# Shaping a helical minibinder against a DNA polymerase III delta domain protein

The site poses a problem of mixed chemistry: a binder must cover aliphatic and aromatic side chains while accommodating the lysines and acidic groups among them. The target is a bacterial DNA polymerase III delta N-terminal domain-containing protein, and the binder is a two-helix minibinder of 67 residues. All structures and binding effects here are inferred by computation, not observed in experiments.

Target sequence: MRIIVLHGDDTQKSYARLQVFIDEAKKRGWKVTDFNIEEVENQSLFGEECFFILKDYKLLDKKTLEKLKKYSGNLIVYTARCNLAVELKRLNPDTVEKFELPILLWKFLDNMTVNGLHELVKTQAVEYVLAMMAWKFKQNYIKNSSEKNSNLIKELAEIDIKSKTGKADLLLSLDLLLSKRLQ

Starting binder: NKEKELLLIALIAISRFIEVALSEYLDYLKKKKGGGDDEEIKKEIKELKKILKENTKDLEKLEKKYE

Co-folded model of the target and the binder:
């Protein structure tokens, strides 16, 4: 049994990837079904070609994995769990694809840089990045109501207004803010 | 004084923006129909709900102070 693991917390991307595998199996005339050891055995008995999907990798114990070595076919394990290092050693899959939500957002909010901003906007809407920056600057102002922190709040509010009224490009405005006022 | 009023207006504006943008992102995350072990998405949803609740309280206080 060929074992494919799709894992990680970017479930939009991993689900899209799962659908690619399903569509490919359907083009080949393979049945797509939920994993069950009885269904695997039925495939062998009746000569049916199947593509198995399993969400709970914990069902693949040592005994089940040994049984699967005898059968042909494909098994996709699909989970949102990012940290699978121990389980991946045990499962010994033929293919592993990891799909992570950008941890970059939280790292960026702790240390805002122009490079961090540009990495974020490859996968995040810039309006969402602005909202999270606004939240972070507000928290900083609450902790320390300095003139610097007050001015950052005012500048973000101005950037938001100008971008919504077409007077400024949002990404360029954030780039300039980070390059001139924070670095 | 004008500087304090401008700061209050700016705080209200960004708090309203935060509420709209994060609510839209939460709806996006909830519409993701991921498989069983969505612990990282659940953790992010929980954190964003906490942020949004705090922001809503801040916004209510700011709006009362301005009015």
């Amino acid at each position: 049994m060929r074992i494919i693991v799709l894992h990680g917390d970017d479930t939009q991307k991993s689900y899209a990837r799962l659908q690619v595998f399903i569509d490919e199996a359907k083009k080949r005339g393979w049945k797509v079904t939920d994993f069950n050891i009885e269904e695997v055995e039925n495939q062998s008995l009746f000569g049916e070609e199947c593509f198995f999907i399993l969400k709970d990798y914990k069902l693949l114990d040592k005994k089940t994995l040994e049984k699967l070595k005898k059968y042909s076919g494909n098994l996709i394990v699909y989970t949102a769990r990012c940290n699978l290092a121990v389980e991946l050693k045990r499962l010994n899959p033929d293919t592993v694809e990891k799909f992570e939500l950008p941890i970059l957002l939280w790292k960026f909010l702790d240390n805002m840089t122009v490079n961090g901003l540009h990495e974020l906007v490859k996968t995040q809407a810039v309006e969402y990045v602005l909202a999270m920056m606004a939240w972070k600057f507000k928290q900083n102002y609450i902790k320390n109501s300095s003139e610097k922190n007050s001015n950052l709040i005012k500048e973000l509010a101005e950037i938001d207004i100008k971008s919504k009224t077409g007077k400024a490009d949002l990404l360029l405005s954030l780039d300039l803010l980070l390059s001139k006022r924070l670095q | 004084n004008k500087e304090k009023e401008l700061l209050l207006i700016a705080l209200i504006a960004i708090s309203r923006f935060i509420e709209v943008a994060l609510s839209e992102y939460l709806d996006y995350l909830k519409k993701k129909k991921g498989g069983g072990d969505d612990e990282e998405i659940k953790k992010e949803i929980k954190e964003l709900k906490k942020i949004l609740k705090e922001n809503t309280k801040d916004l209510e206080k700011l709006e009362k102070k301005y009015e």

In the starting model, the binder's first helix lays L7, A10, L11, I14, F17 and I18 across a target surface that includes A134, W135, Y141 and I153. From the second helix, I51 meets target W135, while N55 and D58 engage target K138. Each mutant is built on the running best, initially this design, and compared with it.

## 1. Y28L and E44Y

With Y28L and E44Y together, predicted affinity decreases. Binder Y28 hydrogen-bonds to and rests against target Q12, while E44 only grazes target L101 and Y128. The mutant removes an aromatic ring at one position and adds one in place of a carboxylate at the other. It has no reliable pose, and neither substitution can be singled out.

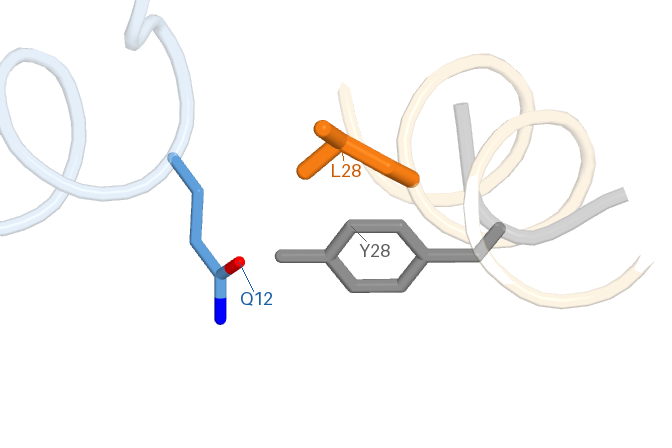
Y28L near target Q12, overlaid on the earlier pose, with the old side chain gray, the new one orange and target residues blue. The close-ups each come from a single predicted structure, whose polar contacts are dashed; the text counts only contacts that most of the models share.

## 2. Y28F

Y28F leaves predicted binding essentially unchanged and is not kept. Without the hydroxyl, the ring makes no steady contact with target Q12 or anything else on the target. An unfavorable approach of binder E40 to target D9 also disappears. The Q12 contact seems dispensable, so its loss alone probably does not explain the previous mutant.

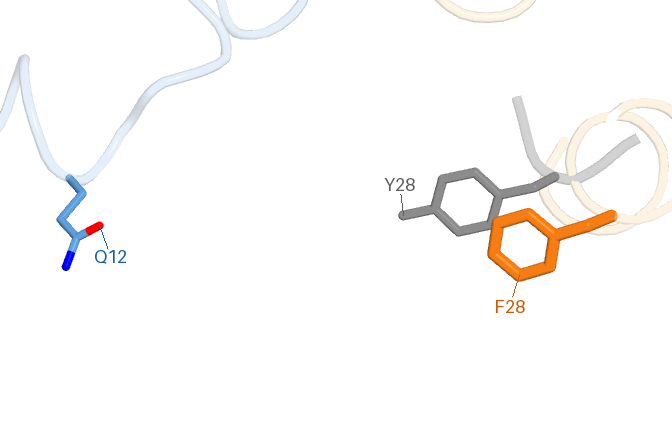
Y28F beside target Q12.

## 3. I18F

The modelled interface deteriorates with I18F. In the first helix, isoleucine fits against target A134 and W135, whereas the phenylalanine mutant cannot be placed with confidence. Both residues are hydrophobic, which suggests that shape matters here and that a rigid ring fits poorly.

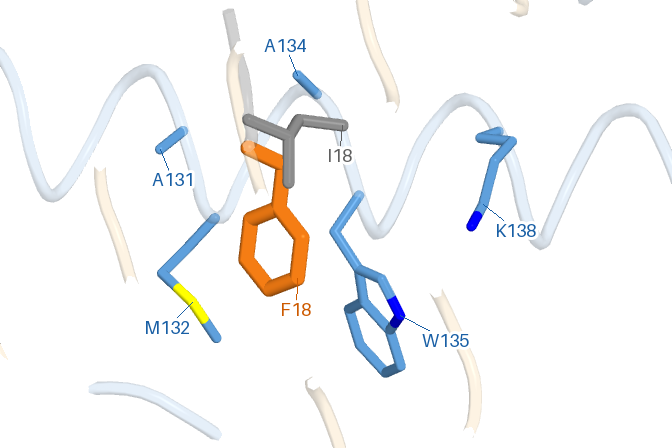
I18F among target A131, A134, W135 and K138.

## 4. Y25I

Y25I reduces predicted binding. Binder Y25, further along the first helix, lies against target Y128. Isoleucine is shorter, branched near the backbone and wholly nonpolar, and may be a poor partner for that ring, although the pose is too uncertain to tell.

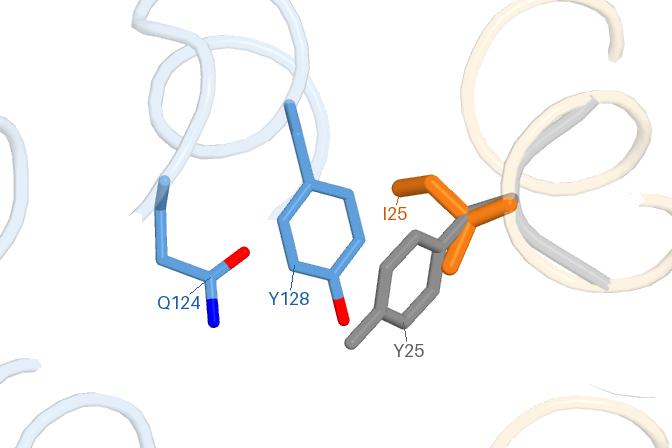
Y25I near target Q124 and Y128, overlaid on the earlier pose.

## 5. I14P and F17R

Combining I14P with F17R lowers predicted affinity. Binder I14 covers target A134, I153 and A157, and F17 spans target L130, A131, D160 and K164. Proline tends to disrupt a helix, while arginine brings charge to a partly nonpolar patch, even with D160 nearby. Either could account for the lack of a dependable pose.

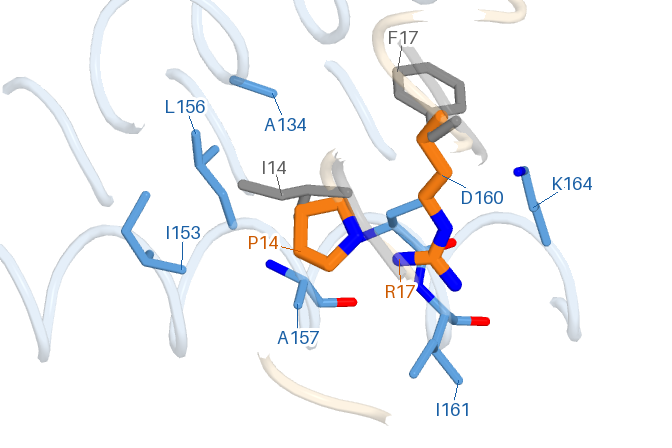
I14P and F17R near target A134, I153, A157, D160 and K164, overlaid on the earlier pose.

## 6. L48F and D58N

Predicted binding is reduced when L48F accompanies D58N. In the second helix, L48 only brushes target Y128 and M132, while D58 forms a salt bridge with target K138. Asparagine gives up the charge that bridge needs, and phenylalanine adds bulk. The mutant's placement is uncertain, and the two effects cannot be separated.

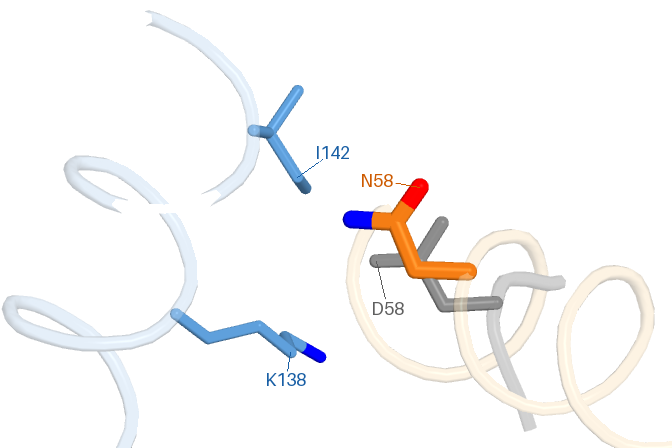
D58N near target K138 and I142, overlaid on the earlier pose.

## 7. Y25S, I51Y and N55T

Under Y25S, I51Y and N55T, the modelled interface deteriorates. All three binder positions have target partners: Y25 leans on Y128, I51 sits against W135, and N55 hydrogen-bonds to K138. Serine and threonine may fall short of their partners, and tyrosine may crowd the tryptophan, but no trustworthy pose is available to check. The starting design remains the running best.

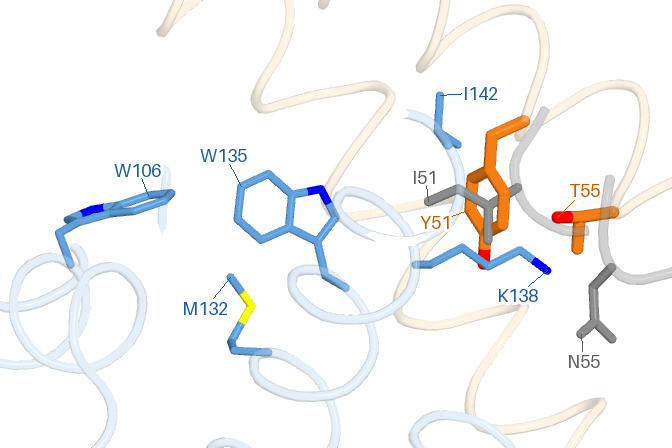
I51Y and N55T with target W106, W135 and K138.

## 8. S15T and E47R

S15T with E47R greatly increases predicted affinity, and this mutant becomes the running best. Binder S15 scarcely reaches target K138, whereas threonine, with its extra methyl group, settles against it. E47 has no steady target partner, but R47 lies against target W106, a ring well suited to arginine's long chain and flat, cationic tip.

Binder E44 and L48 now also contact W106, with E44 adding a hydrogen bond. Recruiting this tryptophan is a plausible source of the gain, although neither substitution is tested alone.

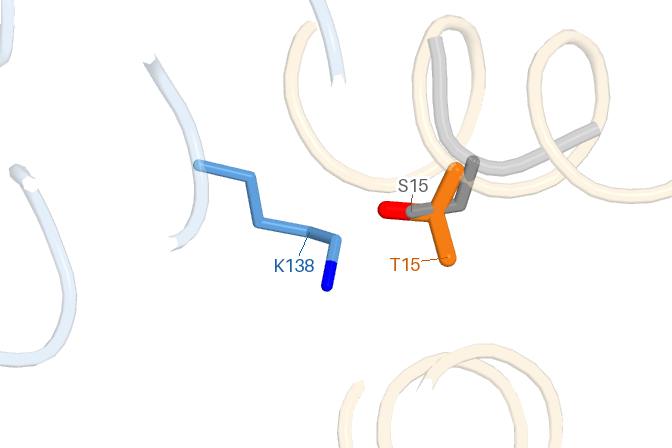
S15T beside target K138.

## 9. Y25M

With Y25M, predicted affinity decreases sharply. In the running best, binder Y25 hydrogen-bonds to target Q124 as well as resting on Y128. Methionine offers length and flexibility but no comparable polar group, and the mutant finds no convincing pose. Together with Y25I, this suggests that hydrophobicity is not enough here.

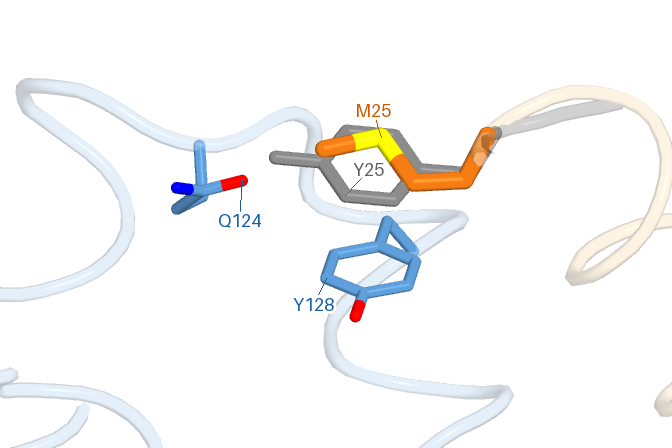
Y25M near target Q124 and Y128, overlaid on the earlier pose.

## 10. L11M, I18L and E44R

The combination of L11M, I18L and E44R greatly reduces predicted binding. Binder L11 fits against target Y141 and I153, I18 against A134 and W135, and E44 against W106, to which it hydrogen-bonds. Two substitutions reshape hydrophobic contacts, while the third replaces a hydrogen-bond acceptor with a positive charge close to binder R47. With the pose unresolved, any of them could be responsible.

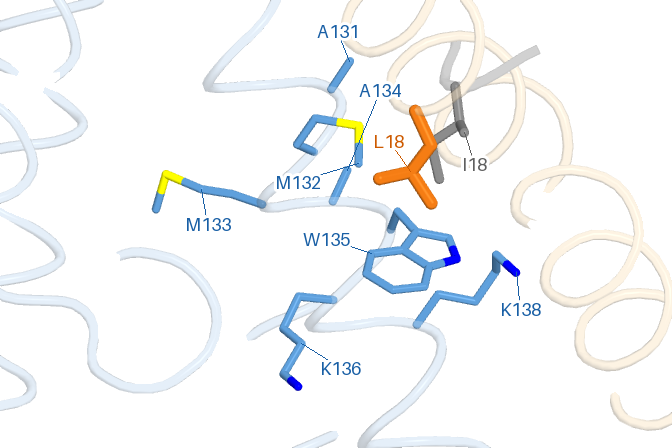
I18L near target A131, A134, W135 and K138, overlaid on the earlier pose.

## 11. E3L and L7Q

Pairing E3L with L7Q makes the modelled interface deteriorate severely. Near the binder's N-terminus, E3 forms a salt bridge with target K154, and L7 nestles among target Y141, S150, I153 and K154. The mutant removes that charge pair and puts an amide into a largely nonpolar contact. Both changes are plausible liabilities, and no reliable pose emerges.

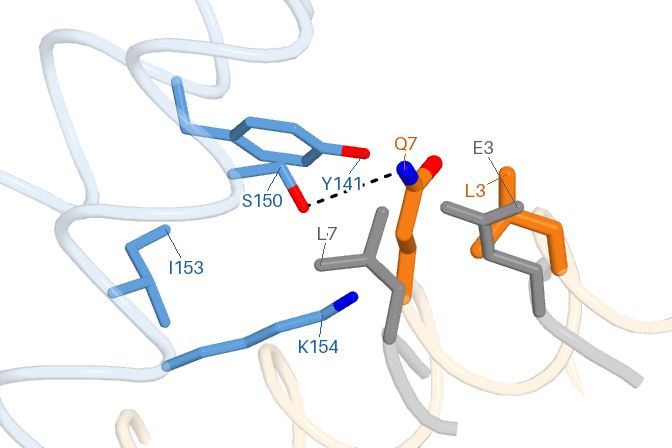
E3L and L7Q with target Y141, S150, I153 and K154.

## 12. Y25Q

Predicted binding is greatly improved by Y25Q, giving a new running best. Glutamine stays against target Y128 but lacks the tyrosine's hydrogen bond to Q124. Binder E3 also loses its salt bridge to target K154, T15 its packing on K138, and L22 its packing on M132. These contacts do not explain the gain.

One inference fits the whole series: position 25 favors reach combined with a polar end. Tyrosine and glutamine have both, isoleucine and methionine are nonpolar, and serine, tried only with other substitutions, is short. The lost E3 bridge also hints that L7Q mattered more in the preceding mutant.

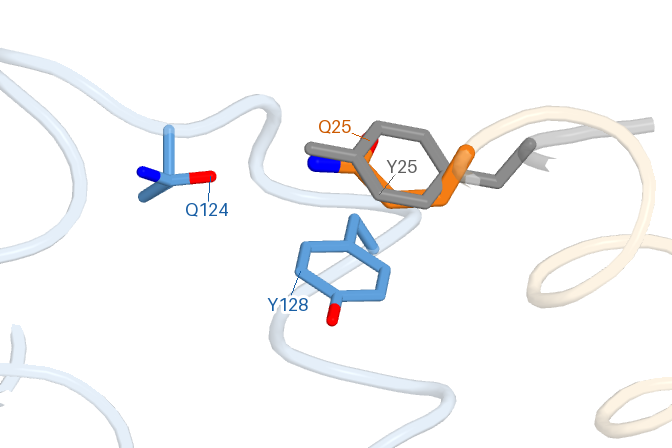
Y25Q with target Q124 and Y128.

## 13. I14V, L22V and L62Y

Together, I14V, L22V and L62Y increase predicted affinity, and all three are carried forward. Binder V14 keeps target A134 and A157 and trades I153 for L156. V22 merely skims target M132, where leucine skimmed both M132 and Y128. Y62 lightly touches target K138 and I142, whereas L62 has no steady partner. Smaller side chains may let the first helix seat better, but the credit cannot be divided.

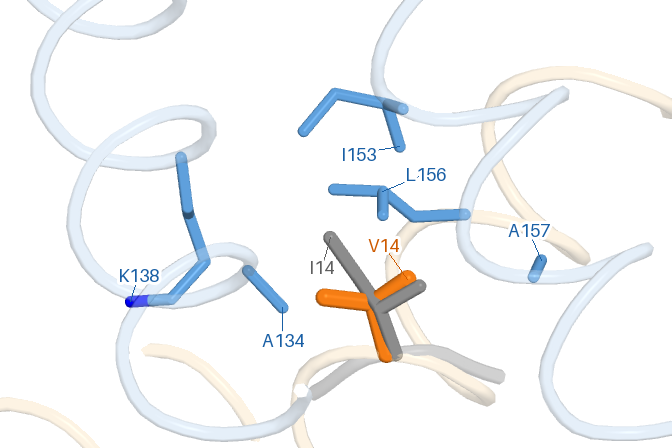
I14V among target A134, I153, L156 and A157.

## 14. G35R

G35R makes no appreciable difference to predicted binding, so the running best stands. The position lies in the loop between the binder's helices, and neither glycine nor arginine makes a lasting target contact.

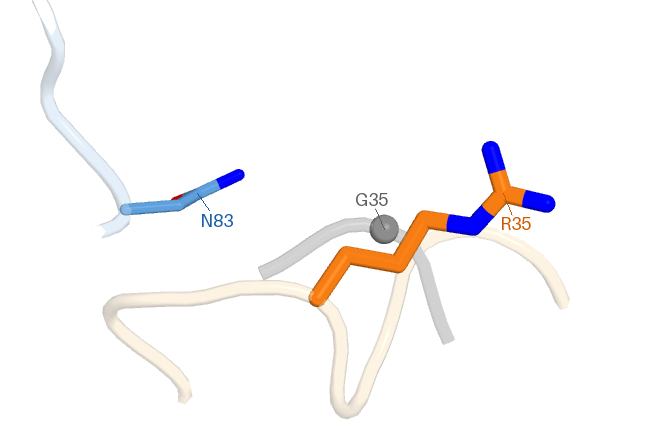
G35R near target N83.

## 15. G35A

Predicted binding is about the same with G35A, which is not retained. Alanine, like glycine, has no steady target partner. The loop appears to tolerate either a small or a long, charged side chain here.

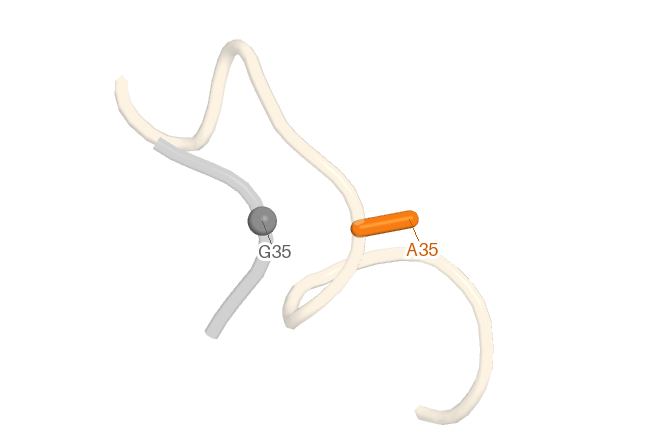
G35A, with no target residue close enough to be drawn.

## What the target favors

The best design overall is mutant 13, carrying I14V, S15T, L22V, Y25Q, E47R and L62Y. Its interface is modelled with confidence, and its predicted binding is far better than that of the start.

Final binder: NKEKELLLIALIAVTRFIEVAVSEQLDYLKKKKGGGDDEEIKKEIKRLKKILKENTKDLEKYEKKYE

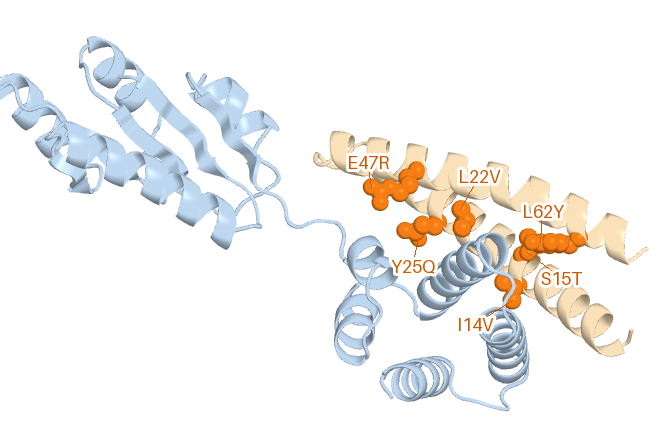
The final complex, with the target pale blue, the binder pale orange and side chains that differ from the start as orange spheres.

The predictions favor a nonpolar face on the first helix. Binder L7, A10 and L11 cover the region around target Y141 and I153, compact V14 sits by target A134 and A157, aromatic F17 covers target L130 and A131, and I18 meets target W135. At position 25, glutamine is the best partner tried for target Y128.

On the second helix, the models favor surrounding target W106 with an acceptor at E44, a long cation at R47 and aliphatic L48 and I51. Binder N55 and D58 supply an amide and a negative charge for target K138. Binder E40 sits near the like charge of target E100, an untested opportunity, while the Y28 hydroxyl and loop position 35 appear to matter little.

The predictions argue against phenylalanine at 18 and purely hydrophobic residues at 25. More tentatively, because these substitutions come only in combinations, they disfavor proline at 14, polar or charged residues at 7 and 17, a bulky ring at 51, and removing the acids at 44 and 58.